A glutamate on a loop of the target stands out at this site, because the starting binder holds it by both side chain and backbone. The target is a DUF5659 domain-containing protein from Bacillota, and its partner is an 86-residue minibinder. Every structure and every effect on binding here is computed, not measured.

The target sequence: MDNRKIYSLNLAAYIYKSGMEYTVHKDLEKEGLKYFSFNTDVTEVIEEYKQNRELQDFIRCYKKIKDDIHN

The starting design: SLEKILEELEKAKNAEEFEKILDKKKDELADLVANAKDPEKALKKVIKARSKIINNMMDDDQEKVIEIISKQIKFIRKKIAEKKNQ

Predicted starting complex, target first:
């Protein structure tokens, strides 16, 4: 079990797509915030996610389009 | 007003812009919440705004903003508690 708290929906989705399972928790120290906890060590998958330039570029572009259409 | 400050924070594009706005407004934000007619309801508005701000940011910015605004929320709770004991 990995104690790492995952707050990002995009990262959580990437890890979940890799075949890992999670539980959702309320953060006892950060009132009103929830996080994902995965059942295995996610360190390598997180690094893979960060270094996936094509995916990161897509996420950045999606945010720009979302921002522009709502402004 | 409380709502105006929260709207400014919600428009921040990244953690740097968010931190710049919060640094200017943190004392005013805390005073507005602590001196509100219902401080707990006012604080819930701040907590709700945090979720909206985070969801509109890139992952690297999210983690930084979560830490910054969560510390502000704890500070506001402390100020509310101190005022109740006056």

That glutamate is target E31, met by binder I47 and R50 from helix 3 and R77 from helix 4. Elsewhere, binder M58 lies against a target helix, and binder D59 hydrogen-bonds to target S8 and Y49.

Given R77N, the first trial, the model expects diminished binding. The arginine forms a salt bridge with target E31, and with asparagine the binder has no reliable placement. Losing the charge pair may be what costs this particular design. The start remains the working design.

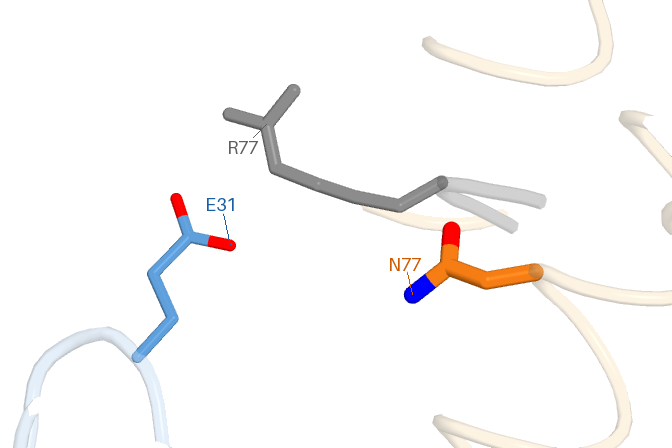
R77N beside target E31, with the old side chain gray, the new one orange and the target residue blue. Each close-up shows one of several predicted models, with close polar atoms joined by dashes; some don't hold up in repeat predictions, and the text doesn't count them.

N55D, in helix 3, is expected to improve binding. The asparagine only grazes target K66, whereas aspartate forms a salt bridge with it, a plausible source of the gain. Binder D55 and M57 also pick up backbone hydrogen bonds to target K63. The replacement is carried forward.

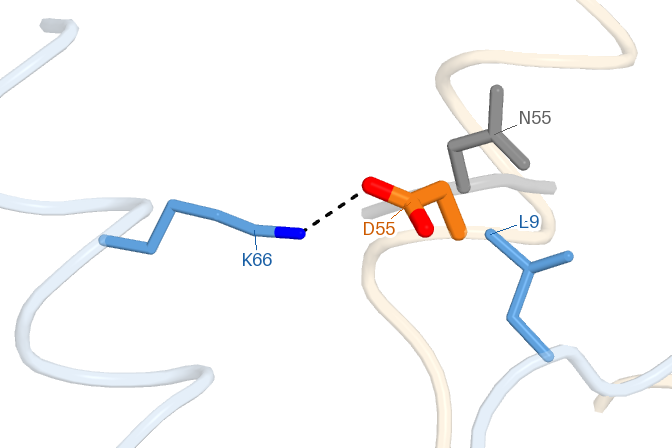
N55D with target L9 and K66.

Combining R50F, D55K and M58D is predicted to reduce affinity sharply compared with the working design. No dependable complex emerges. Lysine might repel target K66, aspartate suits methionine's hydrophobic seat poorly, and phenylalanine cannot make arginine's hydrogen bond to the target E31 backbone, but the blame cannot be divided.

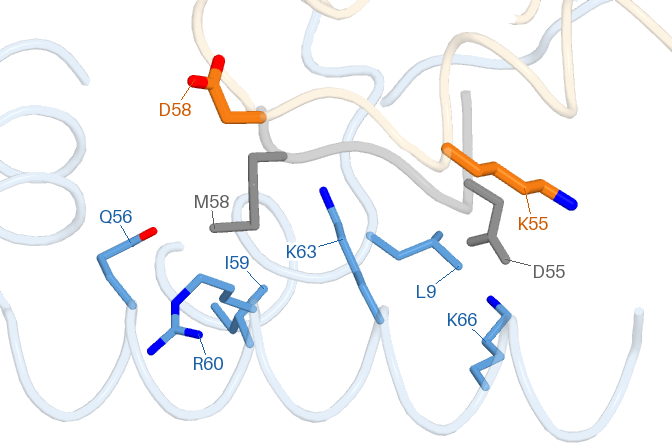
M58D and D55K with target residues including I59, R60, K63 and K66.

If I had to sum up the prediction for K13D, M58I and I66V in a word, it would be worse. Binder loop position 13 switches its salt bridge from target D67 to K63, and isoleucine loses methionine's packing against target I59, R60 and K63. Valine keeps target Y7 and K30 but loses L33. The whole binder shifts, and no single replacement can be held responsible.

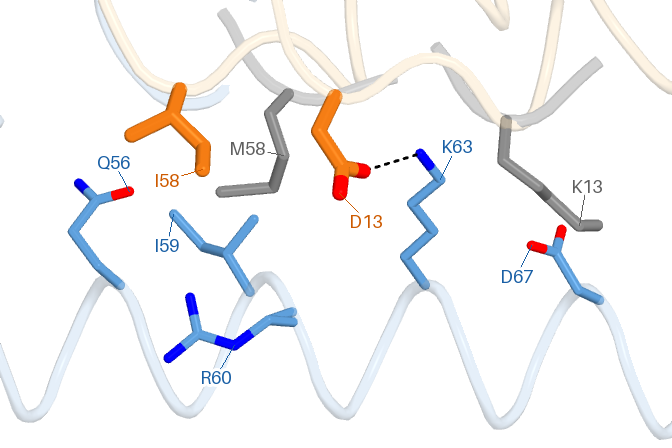
M58I and K13D with target Q56, I59, R60, K63 and D67.

With I47Y, in helix 3, modelled binding drops. Tyrosine rests against target E31 as isoleucine does and adds a hydrogen bond to it, so the contacts do not explain the loss.

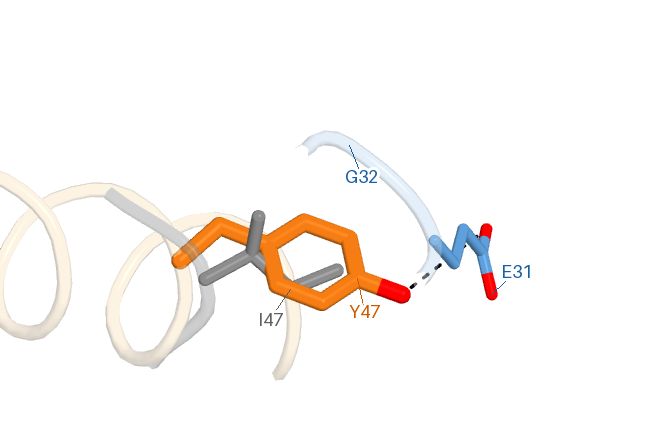
I47Y with target E31 and G32.

For K13R, the model reports impaired binding. The charge is conserved, but lysine's salt bridge with target D67 gives way to a backbone hydrogen bond to target K63. Binder N56 gains a hydrogen bond to target K66, while binder D55 and M57 lose their bonds to that helix. The bulkier arginine may fit less well here.

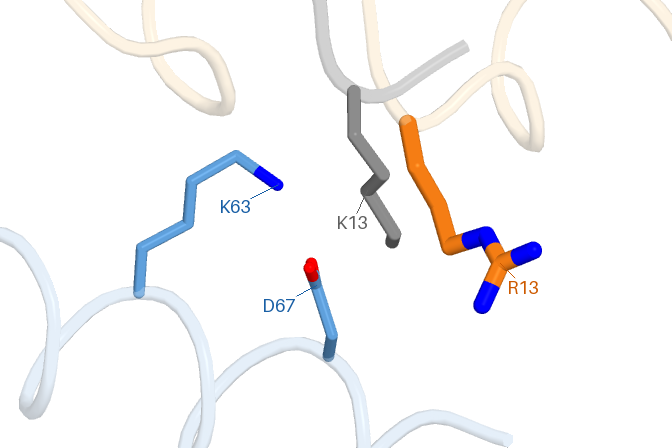
K13R with target K63 and D67.

Given I66W, in helix 4, the model expects greatly diminished binding. Isoleucine nestles among target Y7, K30 and L33, and the tryptophan variant cannot be placed with confidence. I suspect the indole is too large for that space.

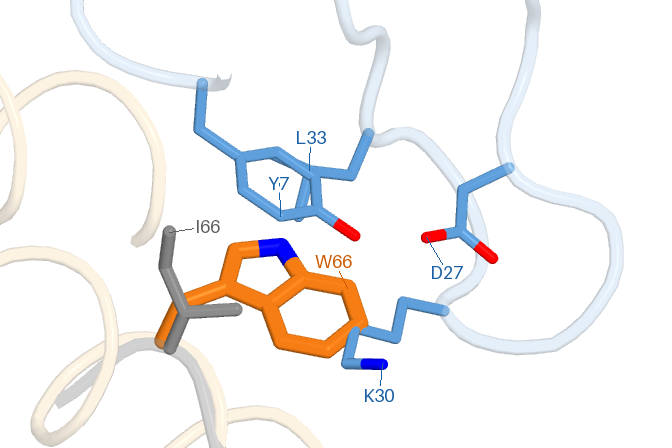
I66W laid onto the earlier design's pose, with target Y7, D27, K30 and L33.

D59S, at the start of helix 4, is expected to weaken binding severely. The aspartate hydrogen-bonds to target S8 and Y49 and leans on the tyrosine, while serine leaves the binding mode uncertain. A carboxylate is a good partner for two hydroxyl-bearing residues, and a short, neutral side chain probably cannot serve both.

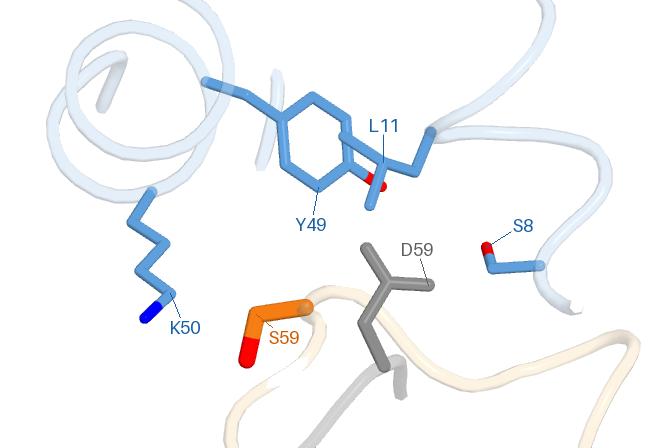
D59S with target S8, L11, Y49 and K50.

Together, I47Y, S51N and Q62M are predicted to enhance affinity over the working design. Tyrosine again hydrogen-bonds to target E31, and asparagine brushes target L33 where serine has no lasting contact. In helix 4, methionine settles against target Y7 and S8, whereas glutamine only skims target S8 and K63. Since I47Y alone fares worse, the gain presumably involves one or both of its companions. All three are kept.

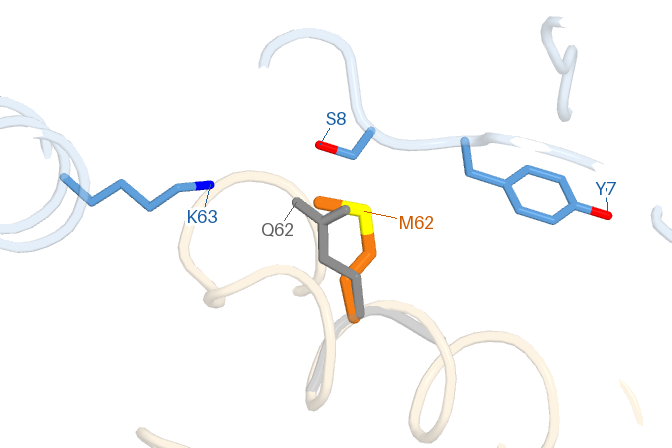
Q62M with target Y7, S8 and K63.

In short, the computed verdict on D59E is far worse. Glutamate keeps the charge and adds just one methylene, yet no convincing complex results. Taken with the serine trial, this suggests that the bonds to target S8 and Y49 need a carboxylate at aspartate's reach.

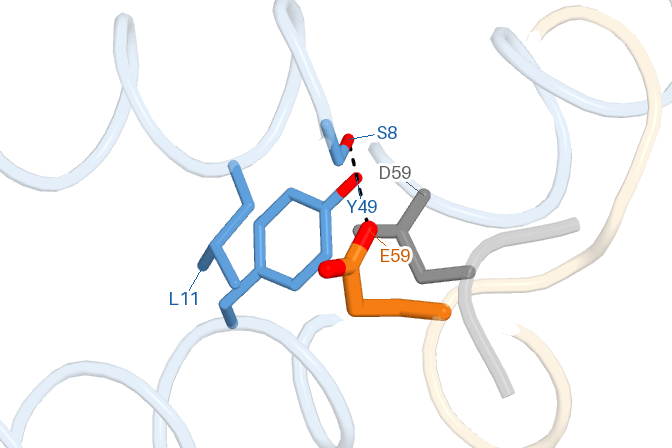
D59E with target S8, L11 and Y49.

With R50S, in helix 3, predicted binding rises substantially. Arginine hydrogen-bonds to the target E31 backbone and lies against target L33, which serine hardly reaches. Binder Y47 now contacts target G32, and binder K13 gains packing against target D67 and a backbone hydrogen bond to target K63. Meanwhile binder D55 and M57 lose their bonds to that helix. Removing a long side chain may let the binder seat better, though the contacts alone do not explain so large a gain. R50S joins the working design.

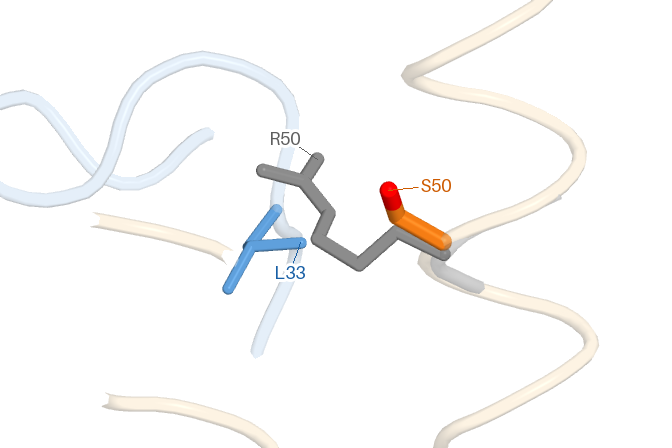
R50S beside target L33, with the old binder laid onto the new pose.

For I54T, I66V and K74D, the model reports badly impaired binding and cannot settle on an arrangement. Binder I54 covers target L33 and binder I66 meets target Y7 and K30, so smaller residues may thin the hydrophobic packing. Position 74 lies just within reach of target E29, which could repel an aspartate. The trial does not separate these effects.

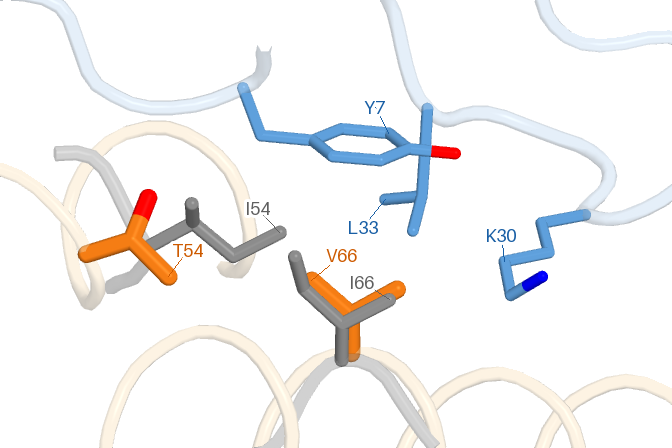
I66V and I54T laid onto the earlier design's pose, with target Y7, K30 and L33.

Given M62V, the model expects diminished binding. Methionine's packing against target Y7 and S8 shrinks to a glancing contact with Y7, although binder I66 picks up target L33. The short, branched valine seems unable to span the gap.

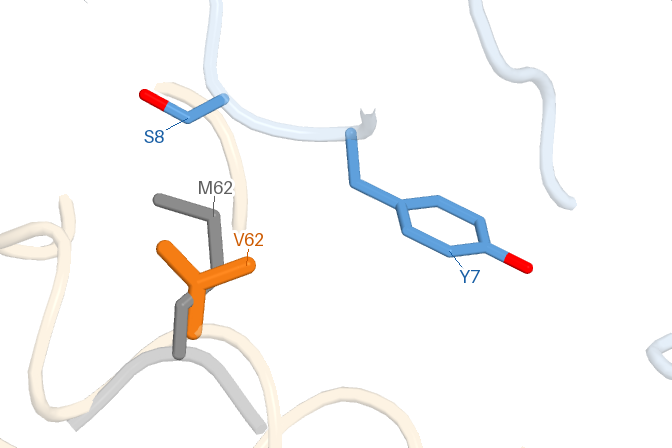
M62V with target Y7 and S8.

M62L is expected to leave binding about as it is. Leucine stays against target S8 while giving up target Y7, which suggests that a hydrophobic side chain longer than valine is enough. The working design keeps methionine.

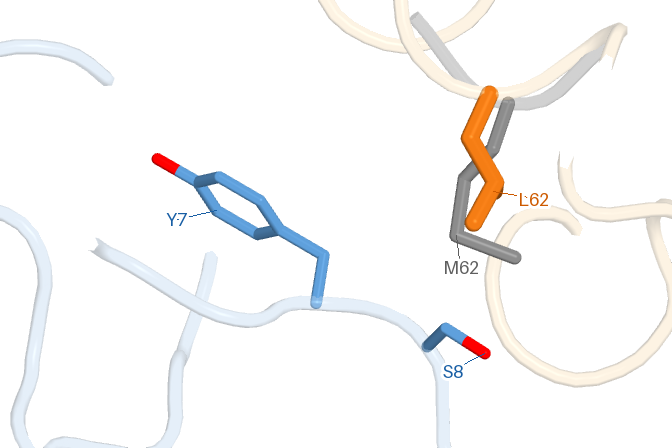
M62L with target Y7 and S8.

Combining N51W, M58Q and D59Y is predicted to reduce affinity greatly. In the working design, binder N51 hydrogen-bonds to the backbone of target G32 and K34, and tryptophan trades those bonds for packing against target L9 and K34. Glutamine makes no lasting contact in methionine's place, and tyrosine leaves target S8 and Y49 for target R4, L11, I46 and K50. The binder shifts, and its new contacts apparently cannot repay those lost.

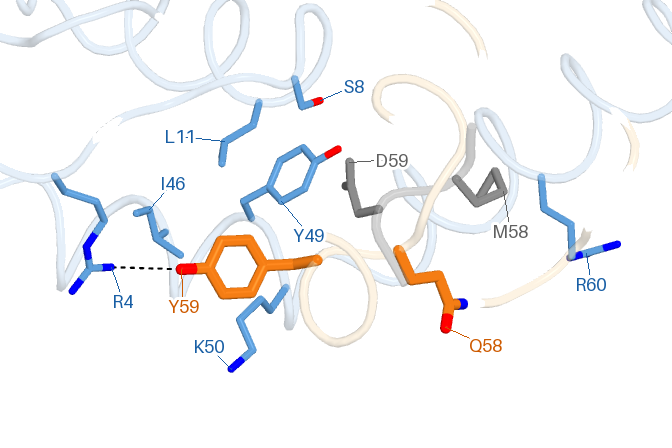
D59Y and M58Q with target residues including R4, S8, Y49 and R60.

I would sum up the prediction for I66F as much worse. Isoleucine fits against target Y7 and K30, while phenylalanine, like tryptophan, yields no trustworthy placement. The two results point to a space that does not accept an aromatic ring.

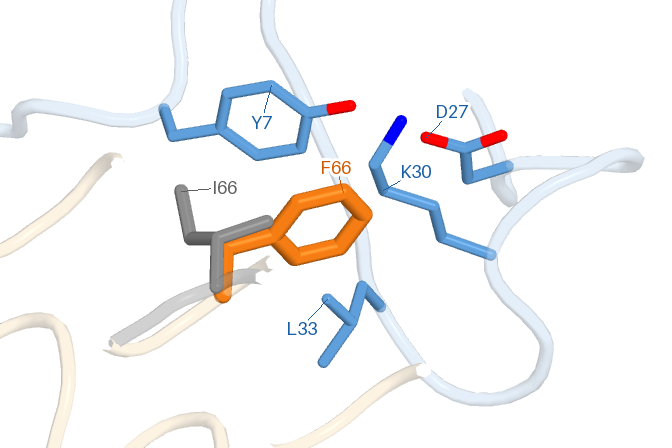
I66F laid onto the earlier design's pose, with target Y7, D27, K30 and L33.

With N51Q, I73V and R77A, computed binding stays roughly level. Glutamine keeps the bond to the target K34 backbone but not to G32, valine loosens its contact with target E31, and alanine gives up the salt bridge to that glutamate. The bridge therefore looks dispensable in this setting, and the earlier R77N loss may reflect the different background or asparagine itself. These replacements are not kept.

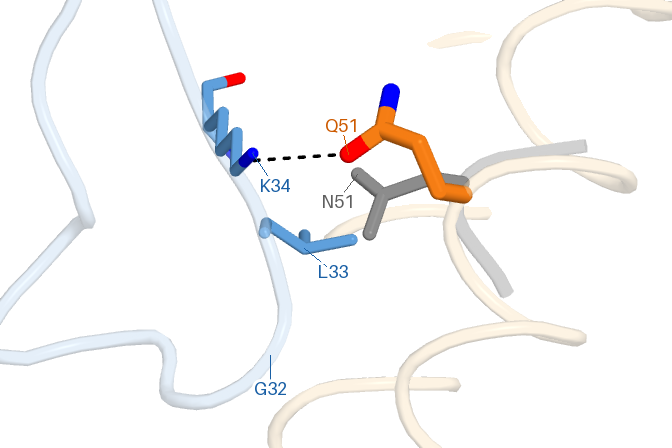
N51Q with target G32, L33 and K34.

The best design overall carries I47Y, R50S, S51N, N55D and Q62M, and is predicted to bind far better than the start, with a confidently modelled interface.

Its sequence: SLEKILEELEKAKNAEEFEKILDKKKDELADLVANAKDPEKALKKVYKASNKIIDNMMDDDMEKVIEIISKQIKFIRKKIAEKKNQ

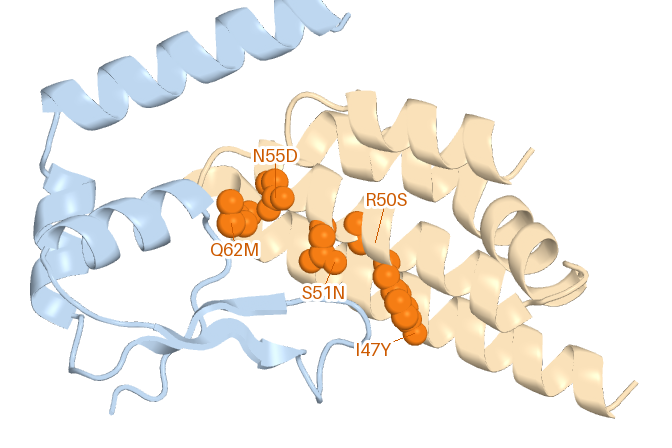
The whole final complex, with the target pale blue, the binder pale orange and side chains that differ from the start as orange spheres.

The predictions favor, most clearly, an aspartate at binder position 59 facing target S8 and Y49. Around it they favor hydrophobic side chains of moderate size: methionine or leucine at 62 by target S8, and isoleucine at 66 against target Y7 and K30. Binder M58 on the target helix and binder I54 on target L33 look worth keeping, though neither is replaced alone. Near the target's K63, K66 and D67, lysine is preferred to arginine at binder position 13. Aspartate helps at 55 when introduced, although it ends up against target L9 without its salt bridge.

Along the target's E31 loop, the predictions favor a small serine over arginine at binder position 50, with binder Y47 and N51 supplying hydrogen bonds, bearing in mind that the tyrosine fares worse when introduced alone. The things to avoid are a shorter or longer side chain at binder position 59, an aromatic ring at 66 and a residue as short as valine at 62.